# Changing a minibinder against a bacterial recombinase

The target, a bacterial recombinase family protein or one domain of it: MKIGYARTSTLDQNLDLQLDALKNCGCEKIYQEQISSVKDHRPQLENCLQALRAGDTLYIWRLDRLGRSLKDLINIVTQLQEMDCELVSIKESIDTSTTSGKLTFHLFASLA

The 93-residue starting binder: DVFKKIAEEVFKDIKDLAEIIYKYLKAQGGSGDSIKKAIDIIFNILETIYFNKARAYNGTDSDPDEKDIEEFRKELKKEIEKQIKKLLKKLKQ

This is the structural model for those sequences.
């Protein structure tokens, strides 16, 4: 299943661009929230991660939508790998389902 | 200049990430395609940290100005390539 996550601190054209990109990838369900990146609590990201099942793919616009720090990114990416989920980041053209994209998981596993 | 200080903090992480890439490339045989992908991944990670630190400093989710972003991206790519080249020389020894 293709599941999207979008985040912005403002209601603007940037959110529309994220939603359009996620829809164009065929995301069936999109979790979205408007919350500052400095906040610890991201309830829609939590809901998104809880909804994931093995074989699902999480789509995001950019890595910075997912994590606010290196430690955050490590934790979330490691969680996705442990759940047997794939990650696609559209802007960076990262796709962990590809042979080259699996380097993303190896790097984060080495950082952990 | 706040954003310059944030960039300097991010650049400190380059060495640590480059060492991890070195270990990975040593284990994988160090192909040119693997090196390019590793550089791209480090760049994306550090760019993400830069934006998050910049937004946290001001207490808002505001981006740095475009001139600062452009300068940061150019310097980041240059420094990553420099560190990877150093480690690749060690790999051939």

The site on the target combined a largely hydrophobic helical surface, including L70, L103, L107, F108 and L111, with charged residues such as R7, R62, D64, R65 and E92. All structures and binding effects here were computed and would need experimental confirmation.

Each mutant was built on the best design so far, called the template, and compared with it. The starting binder had no reliable pose, so its contacts were unknown.

## N44E/R55H/D61I

This mutant changed N44 and R55 in binder helix 2 and D61 in the following loop. It was predicted to be a poorer binder than the template. No dependable pose emerged to explain why.

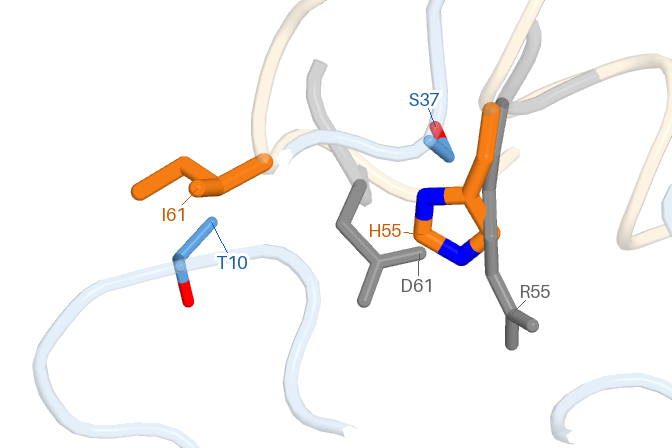
D61I and R55H near target T10 and S37, old binder laid onto the new pose, with old side chains gray, new ones orange and target residues blue. Only one of the repeated predictions is pictured each time, with dashes for its possible hydrogen bonds; the description keeps to bonds found in a majority of the models.

## I49P

Proline replaced an isoleucine in helix 2. The change seemed to hurt predicted binding. The pose remained uncertain, but proline lacks a backbone NH and may have disturbed the helix.

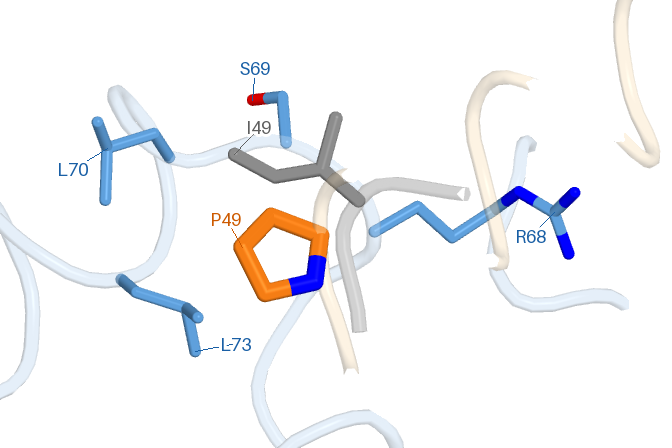
I49P with target R68, S69, L70 and L73.

## A38V/D61S

A38V enlarged a helix 2 side chain, and D61S removed a negative charge from the loop. By the model's reckoning, this was a weaker binder than the template, again without trustworthy contacts.

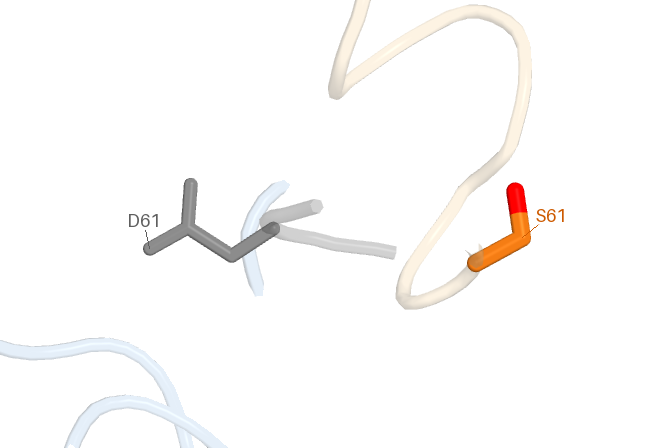
D61S, old binder laid onto the new pose, with no target residue close enough to draw.

## I49R/R55G

Helix 2 gained an arginine at 49 and lost one at 55. Predicted affinity went down. Glycine's low helix propensity might have contributed, but the changes were not separated and the pose stayed unresolved.

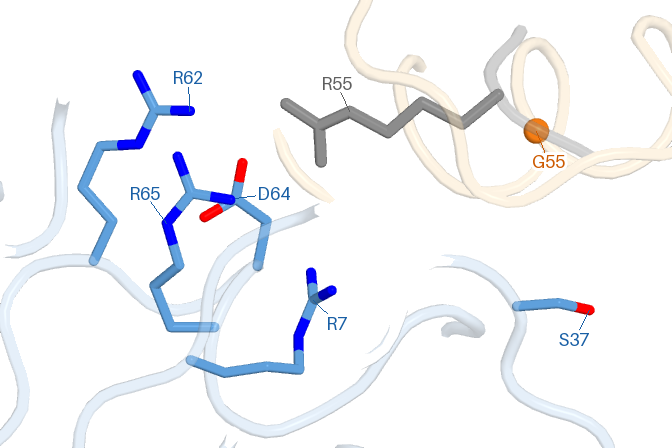
R55G with target R7, S37, R62, D64 and R65.

## Y24K/I49V

Lysine replaced a tyrosine in helix 1, while I49 was shortened by one carbon. The mutant appeared to roughly match the template in predicted binding. It had no reliable pose either and was not kept.

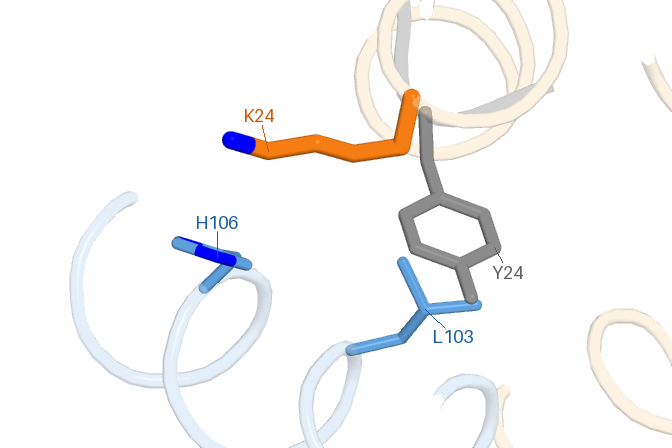
Y24K near target L103 and H106, old binder laid onto the new pose.

## I20Q/Y24W/R55K

Helix 1 received a polar residue and a larger ring, while position 55 kept its positive charge. Together these were predicted to leave binding about unchanged. The pose was still undefined, and the template stayed.

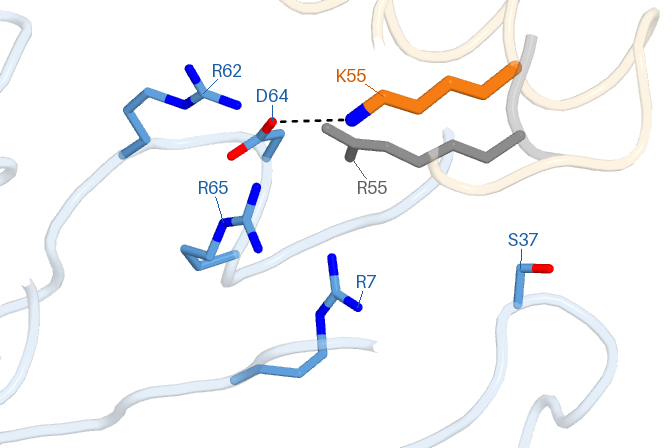
R55K with target R7, S37, R62, D64 and R65.

## A38L

Leucine added hydrophobic bulk to helix 2. This seemed to matter little for predicted binding. It did not settle the pose and was dropped.

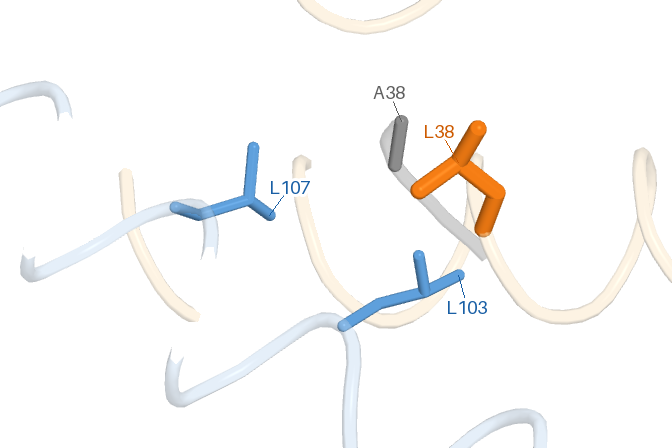
A38L with target L103 and L107.

## R55F

An aromatic ring replaced the helix 2 arginine. The model rated this a weaker binder than the template. Every mutant so far that removed this positive charge had lost ground, hinting that it was useful, though no firm pose supported the idea.

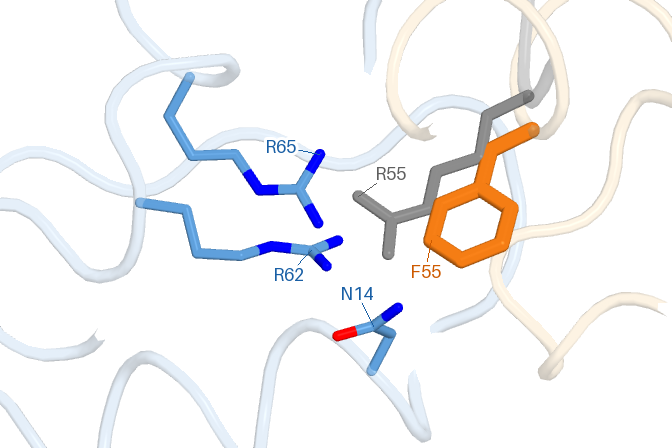
R55F near target N14, R62 and R65, old binder laid onto the new pose.

## D13K/Y24F/I45V

This mutant reversed a charge and removed a hydroxyl in helix 1, and trimmed I45 in helix 2. Predicted affinity rose sharply, and it became the template.

A credible pose now appeared. Binder K13 lay against target L111, F24 against target S100 and L103, and V45 against target L107 and F108. Lysine's aliphatic stem, a less polar ring and a compact valine could each have suited this nonpolar surface, but none was tested alone.

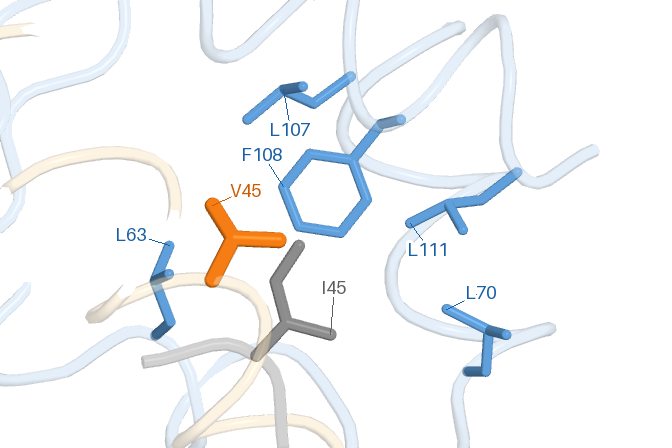
I45V with target L63, L70, L107, F108 and L111.

## L17K

Binder L17, in helix 1, rested on target L107 and L111. With lysine there, the binder was predicted to underperform the template.

K17 kept only L111, and the pose shifted. Binder I49 gained target F108 among other new contacts, but binder I20 lost target H106, and binder F24 and K37 lost target S100. A charge probably fitted poorly between the target's leucines.

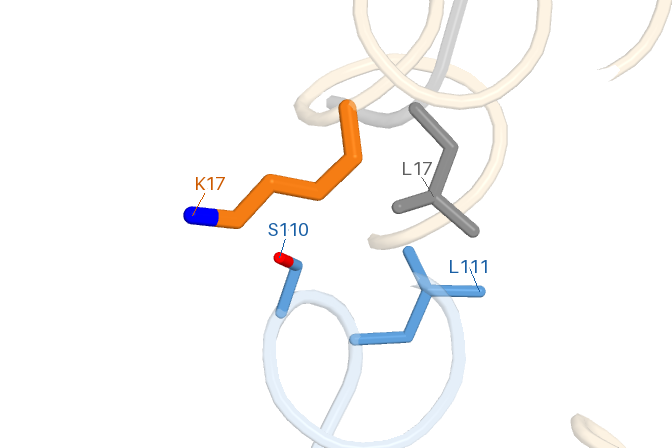
L17K near target S110 and L111, old binder laid onto the new pose.

## F24Q/I41N

Binder F24 and I41, one on each helix, both touched target S100 and L103. Replacing them with amides was predicted to leave a far poorer binder. The pose became unreliable, plausibly because polar groups could not supply the hydrophobic cover for L103.

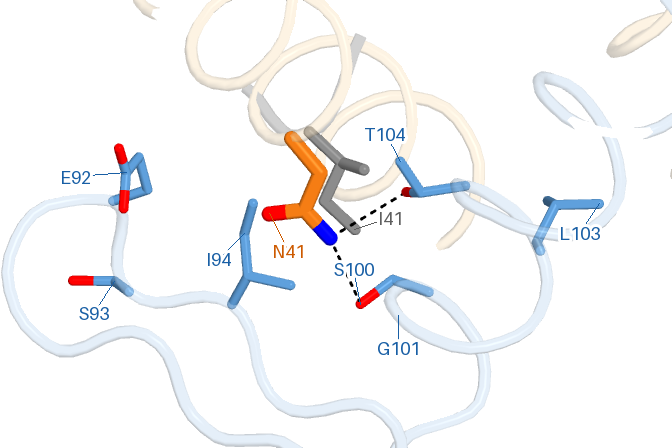
I41N with target E92, S93, I94, S100, G101, L103 and T104.

## I20L/D61Q

Binder I20, in helix 1, touched target H106 and S110, while loop residue D61 formed a salt bridge with target R7. The changes seemed to hurt predicted binding badly, and no clear pose survived. Neutral glutamine could not preserve the salt bridge, although leucine's different branching may also have mattered.

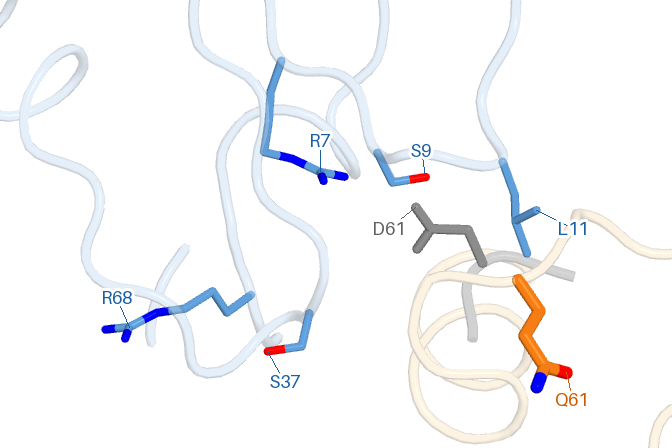
D61Q with target R7, S9, L11, S37 and R68.

## L17F/V45F/R55W

Binder L17 and V45 shared target L107, and also reached target L111 and F108, respectively. Binder R55 paired with target D64, despite the like charge of target R62 nearby. By the model's reckoning, the aromatic mutant was far weaker than the template.

It had no dependable pose. The rings may have crowded the interface, and tryptophan could not form the salt bridge.

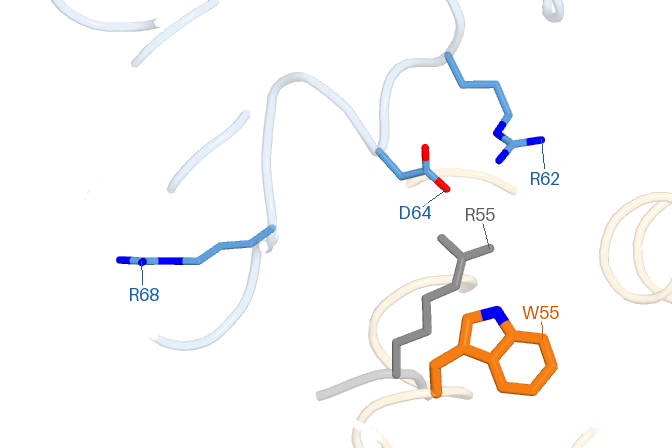
R55W with target R62, D64 and R68.

## K13L/T48I

Binder K13 touched target L111, and T48, in helix 2, sat against target L63 and D64. With both made more hydrophobic, predicted affinity fell steeply.

L13 only grazed L111, and I48 kept L63 but lost D64. Despite some new contacts elsewhere, binder L17 also lost target L111. Isoleucine may have been a worse neighbor than threonine for an aspartate, but either change could have been responsible.

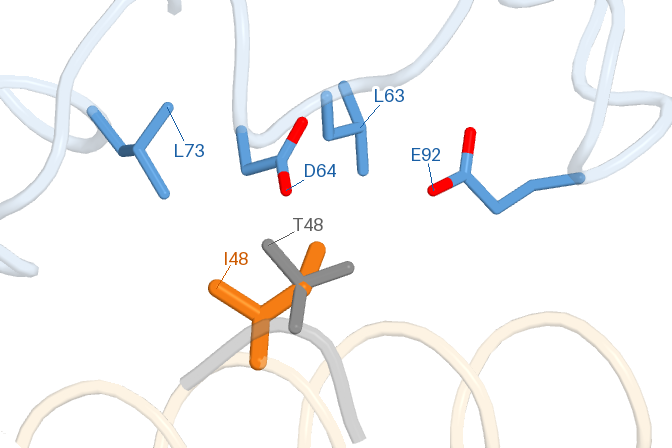
T48I with target L63, D64, L73 and E92.

## I21M

Binder I21, in helix 1, only brushed target L107. With methionine in place, the binder was predicted to outbind the template, and the change was carried forward.

M21 settled on target L103, which binder I41 and I42 no longer touched. Binder I20 gained target L107, and binder F24 traded target S100 for K102 and H106. Methionine's longer, flexible chain probably reached the hydrophobic surface more easily.

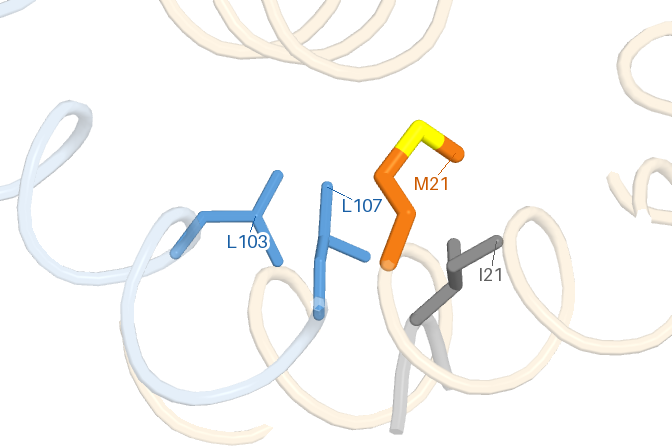
I21M with target L103 and L107.

## S34Y/N44I

In helix 2, S34 had no lasting target contact, while N44 touched target E92 and hydrogen-bonded to its backbone. Changing both was predicted to give a better binder, which became the template.

Y34 reached target T99. I44 gave up the hydrogen bond but kept E92 and added target I94. Binder K37 gained a hydrogen bond to the backbone of target S93, while binder K13 and L17 left target L111. Broader packing around T99 and I94 likely outweighed the losses, though the credit could not be divided.

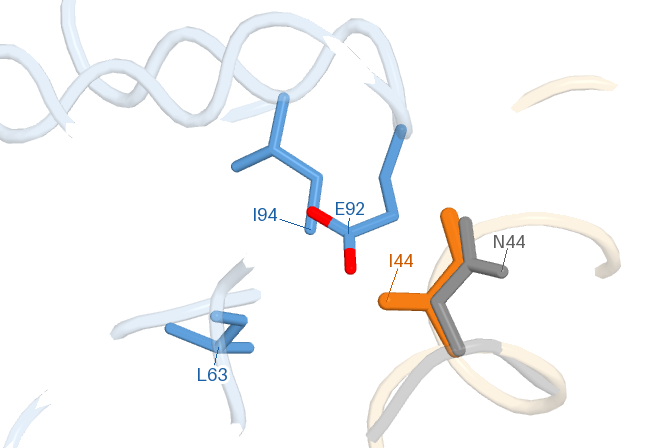
N44I with target L63, E92 and I94.

## N52L/T60P

Binder N52, in helix 2, touched target L70, and loop residue T60 grazed target S36 and V38. These changes seemed to hurt predicted binding.

L52 left L70 for target D64, R68 and S69, and P60 rested on V38. Binder K13 and L17 regained target L111, but binder I20 and F24 lost contacts. Leucine may have suited its polar neighbors poorly, or proline may have strained the loop.

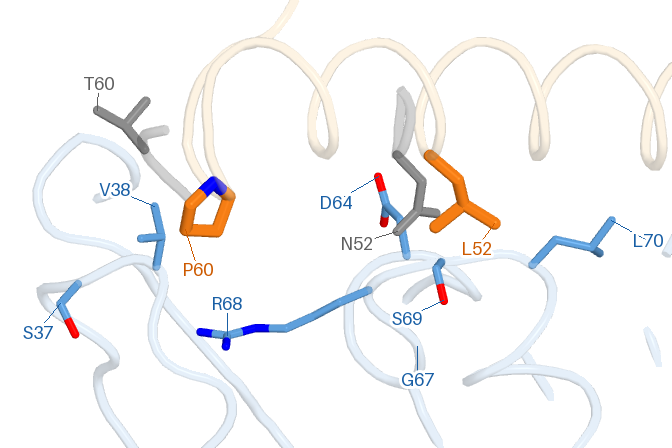
N52L/T60P with target S37, V38, D64, G67, R68, S69 and L70.

## What the target wanted

The best design carried D13K/I21M/Y24F/S34Y/N44I/I45V and was predicted to bind far better than the start, with a confidently modelled interface.

Its sequence: DVFKKIAEEVFKKIKDLAEIMYKFLKAQGGSGDYIKKAIDIIFIVLETIYFNKARAYNGTDSDPDEKDIEEFRKELKKEIEKQIKKLLKKLKQ

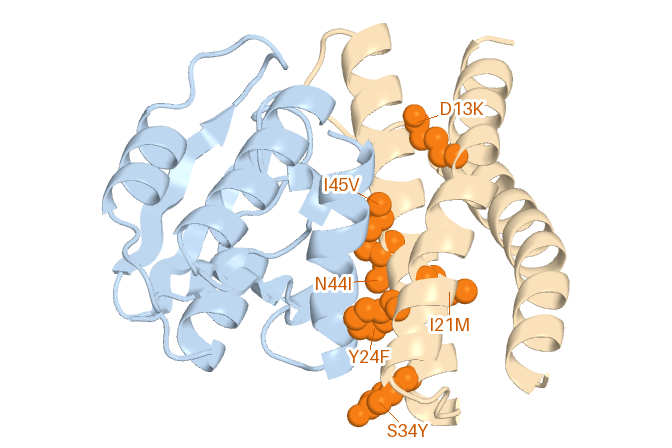
The whole final complex, target pale blue and binder pale orange, with side chains that differ from the start as orange spheres.

The predictions favored a hydrophobic face spanning two binder helices. L17, I20, M21 and F24 covered target L103, H106 and L107 between them, joined by I41 on L103, a compact V45 on L107 and F108, and I49 on L70 and L111. Alongside, binder Y34 and I44 extended the packing to target T99 and I94. Only the flexible methionine at 21 was shown to help on its own.

At the charged end, the predictions favored keeping polar partners: binder T48 and R55 against target D64, binder D61 bridging target R7 and R42, and binder D63, never changed, bridging target R62 and R65.

They disfavored lysine at binder position 17, proline at 49 and removal of the charge at 55. On evidence from combined changes only, they also argued against amides at 24 and 41, large rings at 17 and 45, greasier side chains at 13, 48 and 52, and loss of the acid at 61.